Target, an OmpR/PhoB-type domain-containing protein from Chloroflexota: MNINELDLLQSLMQQLGAVIAYSRLKQKAWGDTVVTDAAVHMAIRRLHKKLNCSNRKVRLIRDHRGIGYSLSIP

Starting nanobody, numbered sequentially: QVQLVETGGGLVQPGGSLRLSCTASGFTPSLKFLTWYRQAPGKQRELVAVILYRSPMSNYTDSVRGRFTISRDNTKNMVYLQMNSLKPEDTAVYYCNVWGADSWGQGTQVTVSS

Predicted structure:
């Protein structure tokens, strides 16, 4: 898992269940580097795949379209 | 299949401490959530604490934050919950789990009573 994925996961874990805006995720994982929303979506997809290797029917990381992502543990 | 065995529960006075242990095996060693849940009589099972298998990242439900500490020893397939400053509302059966497991262990009873 690369450093950007770790920083995304840390942000989501610190506010478990809360929706974290795309802009905050960009800042936490990429700092001042300008990245697109697509970069965030790709990094989240890779992270989610690593978290769900045993069960793909339950979405731990949910996309709140146009807003951000949340992490919930059921 | 994931195998889960909880131990370390007991009867303690308010303000006391207990350390719960969980042997968790039979899962693929990857980025997974290791969890403690609890269930009081007549209530739904609730998340207490979570830790990542391959990271020190952890979190807690608000009612236990600052009093409970989740930890793990991956070489021994162990997950721990150090419970300090116990309160009567912490009384429950405590269960460990690994994200995605369809089975539960027997749990371990924690009773906090004066």
């Amino acid at each position: 898992m690369n450093i950007n994925e770790l920083d995304l996961l840390q942000s989501l874990m610190q506010q478990l269940g809360a929706v974290i805006a795309y802009s905050r995720l960009k800042q936490k994982a990429w700092g001042d580097t300008v990245v697109t929303d697509a970069a965030v979506h790709m990094a989240i997809r890779r992270l989610h795949k690593k978290l769900n290797c045993s069960n793909r029917k339950v979405r731990l990381i949910r996309d709140h379209r146009g807003i951000g992502y949340s992490l919930s543990i059921p | 299949q994931v195998q889960l065995v909880e131990t370390g529960g007991g009867l303690v006075q308010p303000g006391g401490s207990l350390r719960l242990s969980c042997t968790a095996s039979g899962f693929t060693p990857s980025l997974k959530f290791l969890t403690w849940y609890r269930q009081a009589p007549g209530k739904q099972r609730e998340l207490v604490a979570v830790i990542l298998y391959r990271s020190p990242m952890s979190n807690y439900t608000d009612s236990v934050r600052g009093r409970f500490t989740i930890s793990r020893d991956n070489t021994k397939n162990m997950v721990y919950l150090q419970m300090n400053s116990l309160k009567p509302e912490d009384t429950a059966v405590y269960y460990c789990n690994v994200w995605g497991a369809d089975s539960w262990g027997q749990g371990t009873q924690v009773t906090v009573s004066s």

The site combines helical target residues, including Leu9, Met13 and Leu51, with loop residues such as Met1, Ile73 and Pro74. All structures and outcomes here are computed, not measured in an assay. Changed residues are the binder's, and the residues they touch are the target's.

## Candidate 1

Problem: In the binder, Leu31 rests against the target's Met1, Lys50 and Leu51, and Leu52 against its Leu9. Should I expect leucine 31 to asparagine with leucine 52 to isoleucine to boost binding?

Solution: No, expect a decline. No reliable binding arrangement emerges. Polar asparagine may suit this greasy patch poorly, or isoleucine's branching may interfere.

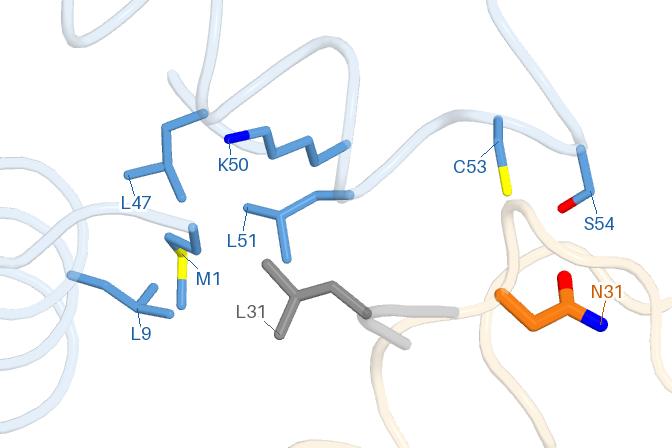
Leucine 31 to asparagine, overlaid on the earlier pose near Met1, Lys50 and Leu51 (old side chain gray, new orange, target blue). Dashes in these pictures mark polar contacts in a single prediction; the text goes by what most predictions agree on, which may be fewer bonds.

## Candidate 2

Problem: Phe33 contacts Met13, Leu51, Leu60, Leu71 and Ile73; Trp99 contacts Val58, Leu60 and Pro74. Is phenylalanine 33 to tyrosine with tryptophan 99 to glycine likely to harm binding?

Solution: Yes, likely very harmful. The complex cannot be modelled confidently. Burying a hydroxyl among nonpolar residues and removing a large ring could both be costly.

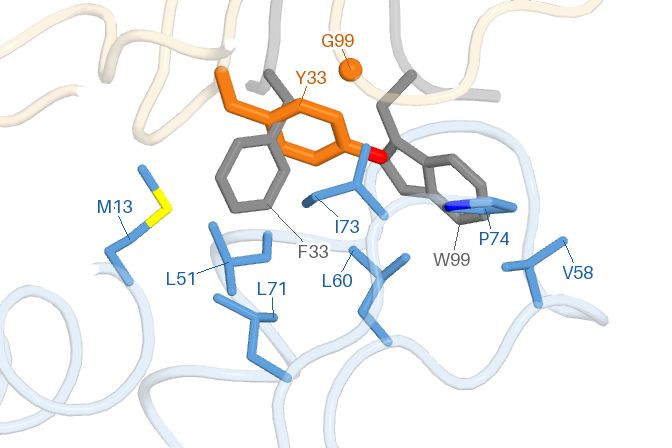
Phenylalanine 33 to tyrosine and tryptophan 99 to glycine, near Met13, Leu60 and Pro74.

## Candidate 3

Problem: Lys32 grazes Cys53, while Met57 touches Leu6, Leu9, Gln10 and Met13. Does lysine 32 to isoleucine with methionine 57 to valine make a stronger predicted binder than the working design?

Solution: Yes, stronger, and this becomes the working design. Ile32 covers Met1, Lys50 and Leu51, largely taking over from the binder's Leu31, while Val57 keeps Gln10 and Met13. Compact nonpolar side chains may fit these surfaces better.

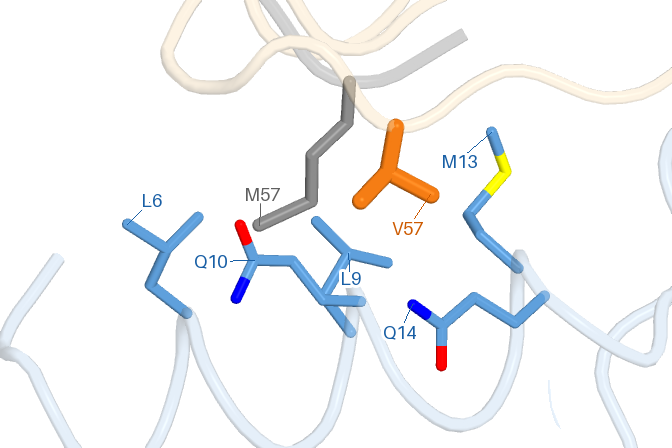
Methionine 57 to valine, near Gln10 and Met13.

## Candidate 4

Problem: Ile32 covers Met1, Lys50 and Leu51; Asn59 hydrogen-bonds to Met13's backbone and touches Leu16. Is isoleucine 32 to methionine with asparagine 59 to tyrosine expected to increase affinity?

Solution: No; a large decrease is expected, with no dependable pose. Tyrosine may be too bulky to preserve the backbone bond, though methionine could also contribute.

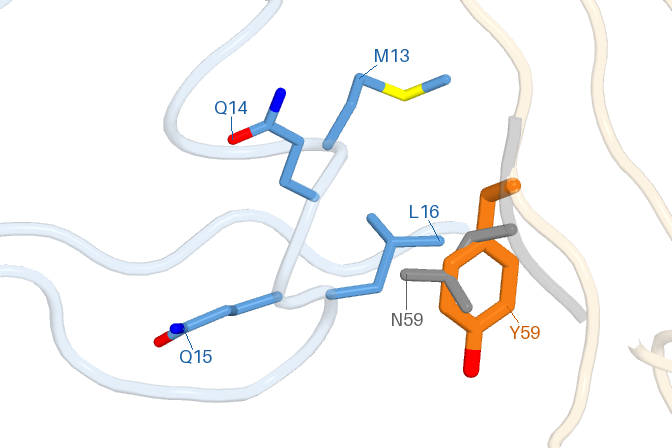
Asparagine 59 to tyrosine, near Met13 and Leu16.

## Candidate 5

Problem: Arg54 hydrogen-bonds to Met1's backbone, and Ser58 brushes Met13. With arginine 54 to phenylalanine and serine 58 to valine, would the modelled complex be more or less stable?

Solution: About equally stable, so the working design stays. Phe54 finds no lasting partner and Val58 still only brushes Met13, suggesting that neither position contributes much.

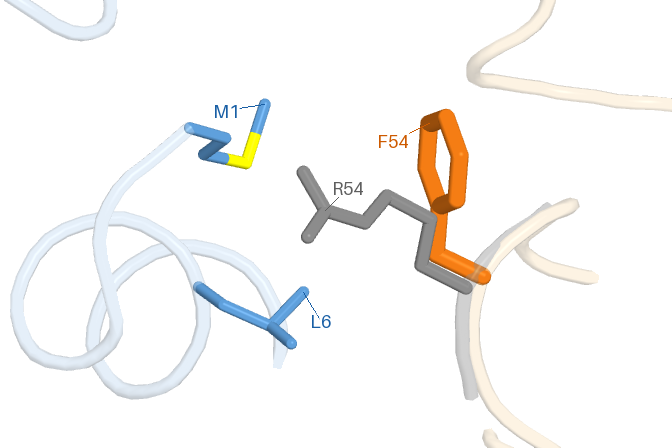
Arginine 54 to phenylalanine, near Met1 and Leu6.

## Candidate 6

Problem: Ser55 hydrogen-bonds to Gln10, and Gly100 grazes Ser54. Is the variant with serine 55 to aspartate and glycine 100 to glutamine predicted to bind more strongly?

Solution: No, more weakly. Asp55 keeps the Gln10 bond and reaches Leu6, and Gln100 leans on Ser54, but the binder's Arg54 loses its Met1 bond. Aspartate's negative charge may be unwelcome near the target's Asp7.

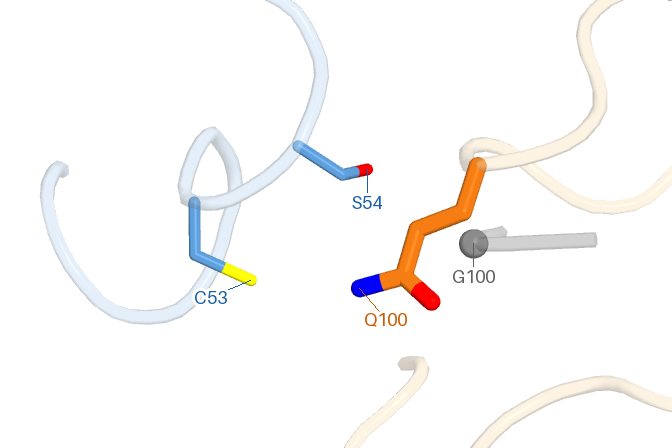
Glycine 100 to glutamine, near Cys53 and Ser54.

## Candidate 7

Problem: Ser55 bonds to Gln10; Trp99 now hydrogen-bonds to Leu51's backbone and touches Leu60. Should I expect serine 55 to arginine with tryptophan 99 to histidine to boost binding?

Solution: Yes, a boost is likely, and both changes join the working design. Arg55 keeps the Gln10 bond, touches Leu6 and forms a salt bridge with Asp7. His99 retains the backbone bond and nestles against Leu51. Charge pairing plausibly helps, though histidine's share cannot be separated.

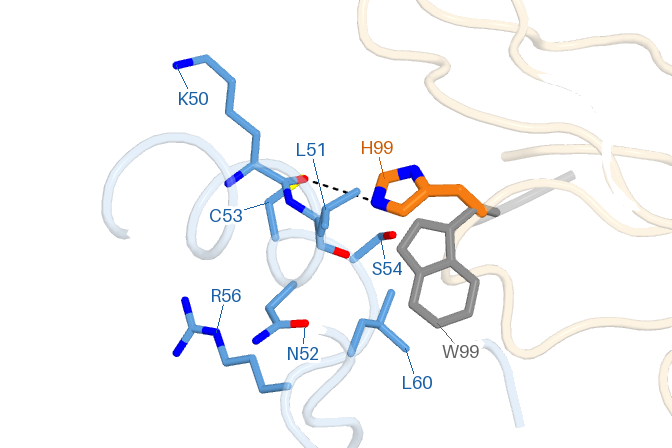
Tryptophan 99 to histidine, near Leu51 and Leu60.

## Candidate 8

Problem: Ile51 skims Met13, while Asn59 bonds to that residue's backbone and touches Leu16. Is isoleucine 51 to phenylalanine with asparagine 59 to glycine likely to harm binding?

Solution: Yes, likely severely. No convincing complex forms. Glycine has no side chain to offer a hydrogen bond, and phenylalanine may crowd the binder's own loop.

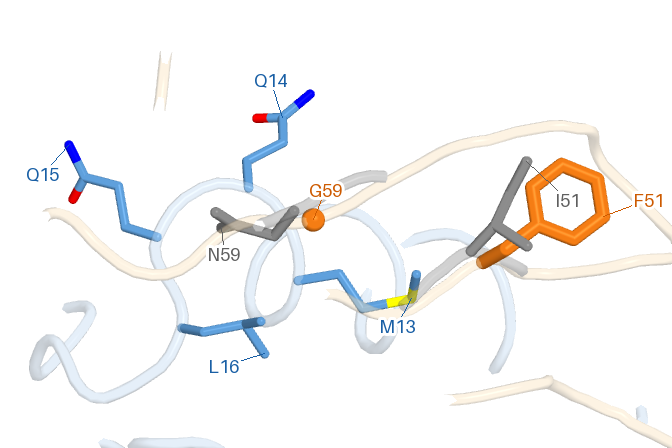
Asparagine 59 to glycine and isoleucine 51 to phenylalanine, near Met13 and Leu16.

## Candidate 9

Problem: Ile32 meets Met1, Lys50 and Leu51; Val50 meets Met13 and Ile73. Does isoleucine 32 to methionine with valine 50 to leucine make a stronger predicted binder?

Solution: No, a much weaker one. The binder shifts, leaving Met32 on Met1 and Leu6, and Leu50 on Met13 alone. Its framework Tyr37 loses hold of Pro74. Longer side chains may overfill a snug interface.

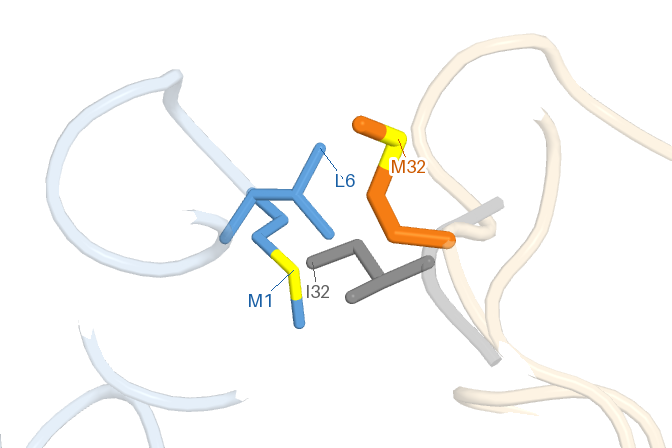
Isoleucine 32 to methionine near Met1 and Leu6, with the old binder overlaid on the new pose.

## Candidate 10

Problem: Pro29 has no consistent target contact, and Gly100 grazes Ser54. Is proline 29 to lysine with glycine 100 to tyrosine expected to increase affinity?

Solution: Yes, an increase is expected, and the working design takes both. Lys29 has no stable partner, Tyr100 only skims Cys53 and Ser54, and the binder's His99 loses its backbone bond. The contacts do not explain the gain.

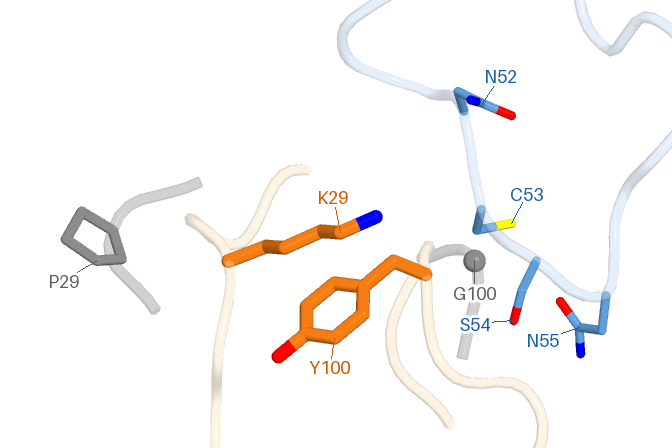
Glycine 100 to tyrosine and proline 29 to lysine, shown with Cys53 and Ser54.

## Candidate 11

Problem: Leu52 lies against Leu9, Gln10 and Met13; Asn59 now bonds to the backbones of Met13 and Gln14. With leucine 52 to isoleucine and asparagine 59 to aspartate, would the modelled complex be more or less stable?

Solution: Far less stable, with no trustworthy pose. Aspartate resembles asparagine but cannot donate hydrogen bonds to backbone carbonyls, which may matter. Isoleucine could also fit poorly.

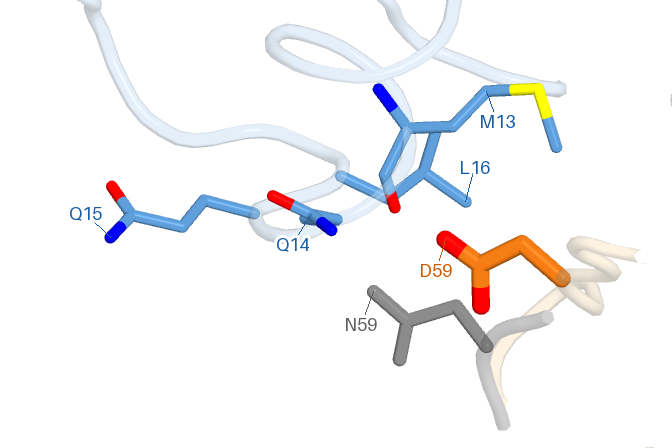
Asparagine 59 to aspartate, near Met13, Gln14 and Leu16.

## Candidate 12

Problem: Arg55 pairs with Asp7 and Gln10, while Ala101 has no regular partner. Is the variant with arginine 55 to phenylalanine and alanine 101 to proline predicted to bind more strongly?

Solution: No, much more weakly. The pose moves: Phe55 occupies the Met1, Lys50 and Leu51 patch that the binder's Ile32 vacates, and Pro101 grazes Arg56. Losing the salt bridge may unmoor the loop.

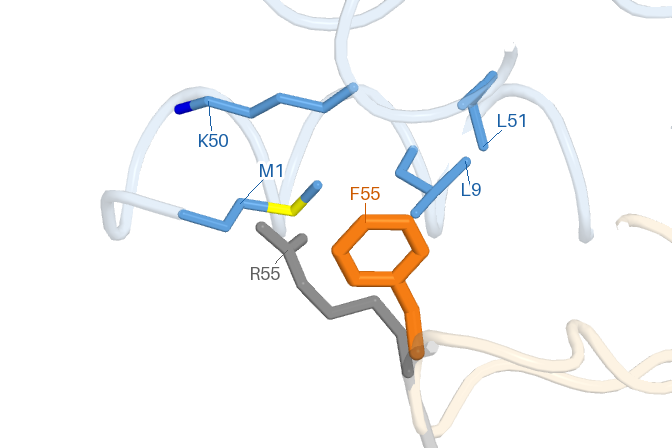
Arginine 55 to phenylalanine near Met1, Leu9, Lys50 and Leu51, with the old binder overlaid on the new pose.

## Candidate 13

Problem: Phe33 touches Met13, Leu51, Leu60 and Ile73; Tyr100 skims Cys53 and Ser54. Should I expect phenylalanine 33 to leucine with tyrosine 100 to phenylalanine to boost binding?

Solution: No, expect a decline. Phe100 settles against Lys50, Leu51 and Cys53, and its backbone bonds to Ser54, but Leu33 misses Leu60 and Ile73. An underfilled pocket may outweigh those gains.

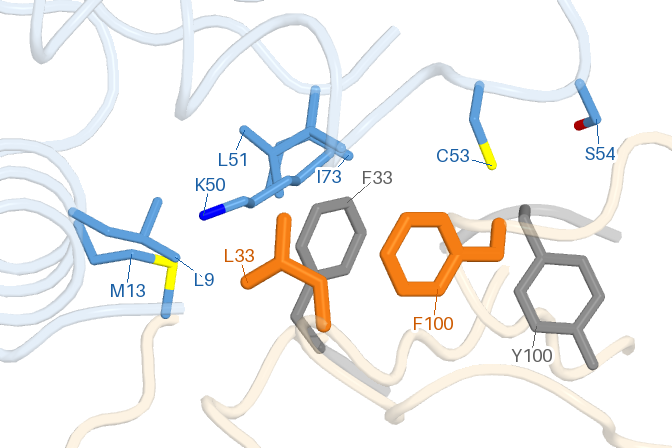
Phenylalanine 33 to leucine and tyrosine 100 to phenylalanine, near Met13, Leu51, Ser54 and Ile73.

## Candidate 14

Problem: Ile32 covers Met1, Lys50 and Leu51, and His99 also touches Leu51. Is isoleucine 32 to arginine with histidine 99 to tryptophan likely to harm binding?

Solution: Yes, likely very harmful, leaving the pose uncertain. Earlier designs accommodate tryptophan, so suspicion falls on arginine's charge in a largely nonpolar patch beside Lys50.

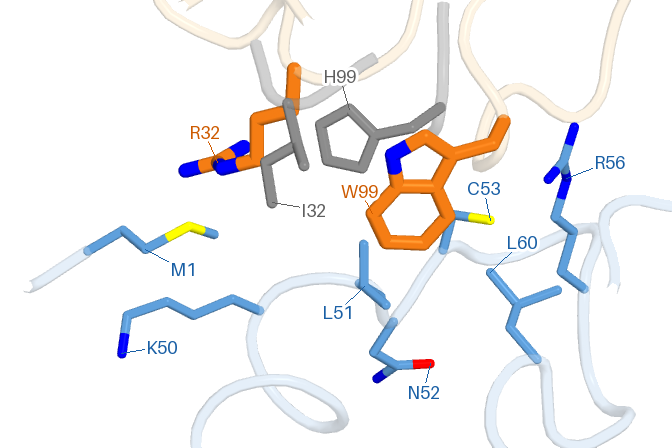
Histidine 99 to tryptophan and isoleucine 32 to arginine, overlaid on the earlier pose near Met1, Lys50 and Leu51.

## Candidate 15

Problem: Arg54 now touches Leu6; Asn59 bonds to Met13 and Gln14 and touches Leu16. Does arginine 54 to proline with asparagine 59 to glutamine make a stronger predicted binder?

Solution: No, a far weaker one. Gln59 keeps those contacts, but Pro54 holds none, and the binder shifts, its Leu31 displacing its Ile32. Glutamine's extra length or proline's rigidity may force the move.

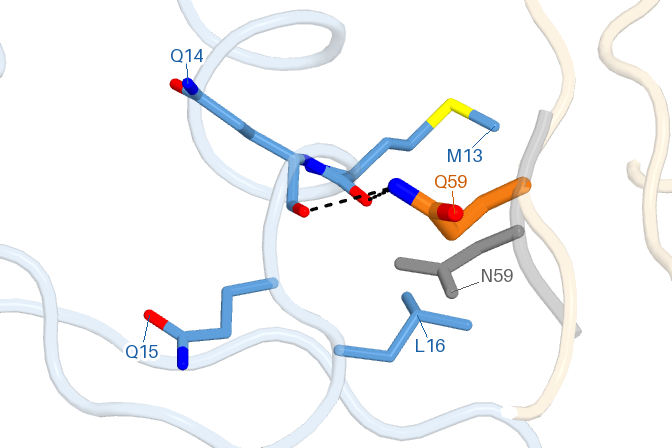
Asparagine 59 to glutamine, near Met13, Gln14 and Leu16.

## Candidate 16

Problem: Leu52 contacts Leu9, Gln10 and Met13; Asn59 bonds to Met13 and Gln14. Is leucine 52 to aspartate with asparagine 59 to phenylalanine expected to increase affinity?

Solution: No; a steep decrease is expected, and no credible arrangement appears. The pair probably mismatches both spots, putting charge against nonpolar residues and a nonpolar ring against backbone polar groups.

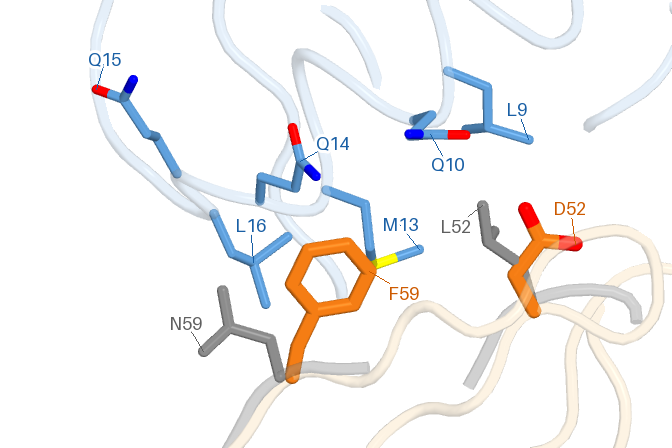
Asparagine 59 to phenylalanine and leucine 52 to aspartate, overlaid on the earlier pose near Leu9, Met13 and Gln14.

## Candidate 17

Problem: Phe33 touches Met13, Leu51, Leu60 and Ile73; Tyr100 skims Cys53 and Ser54. With phenylalanine 33 to tyrosine and tyrosine 100 to lysine, would the modelled complex be more or less stable?

Solution: Less stable. Tyr33 keeps only Leu51 and Ile73, while Lys100 rests on Cys53. The hydroxyl may stop the ring from seating fully, though lysine could share responsibility.

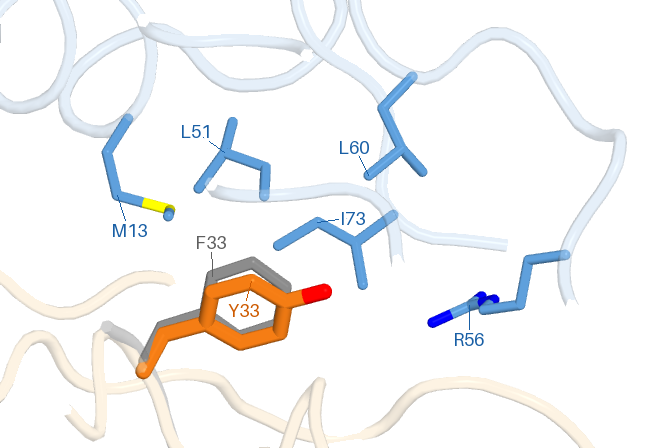
Phenylalanine 33 to tyrosine, near Met13, Leu51, Leu60 and Ile73.

## What the target wants

The best design is candidate 10, with a confidently modelled interface and far better predicted binding than the start: QVQLVETGGGLVQPGGSLRLSCTASGFTKSLIFLTWYRQAPGKQRELVAVILYRRPVSNYTDSVRGRFTISRDNTKNMVYLQMNSLKPEDTAVYYCNVHYADSWGQGTQVTVSS

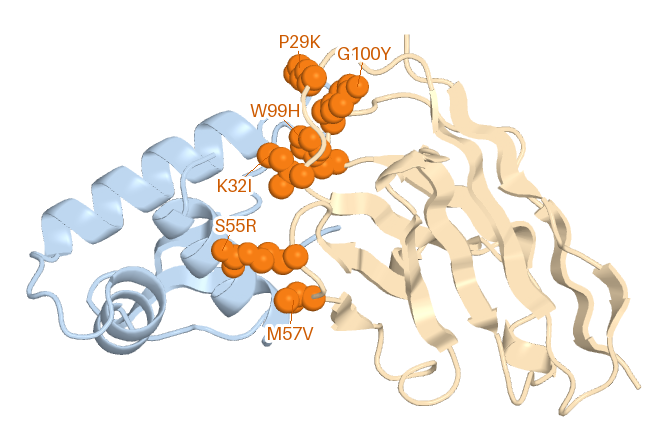
The final complex, target pale blue and binder pale orange, with side chains that differ from the start as orange spheres.

Because changes come in pairs, individual preferences are inferences. The predictions favor a nonpolar center: the binder's Phe33 among the target's Met13, Leu51, Leu60 and Ile73, flanked by Ile32 on the Met1 patch, Val50 on Met13 and Ile73, and Leu52 and Val57 along the helix bearing Gln10.

Around it, they favor well-placed polar groups: the binder's Arg55 against Asp7 and Gln10, Asn59 on the Met13 and Gln14 backbones, and Tyr37 on Pro74's backbone. The binder's His99 rests on Leu51, while its Lys29 and Tyr100 have no clear contact role.

They argue against charge at binder positions 32 and 52, longer side chains at 32 and 50, an acidic or aromatic residue at 55, and replacing Phe33 or Asn59, even with close relatives.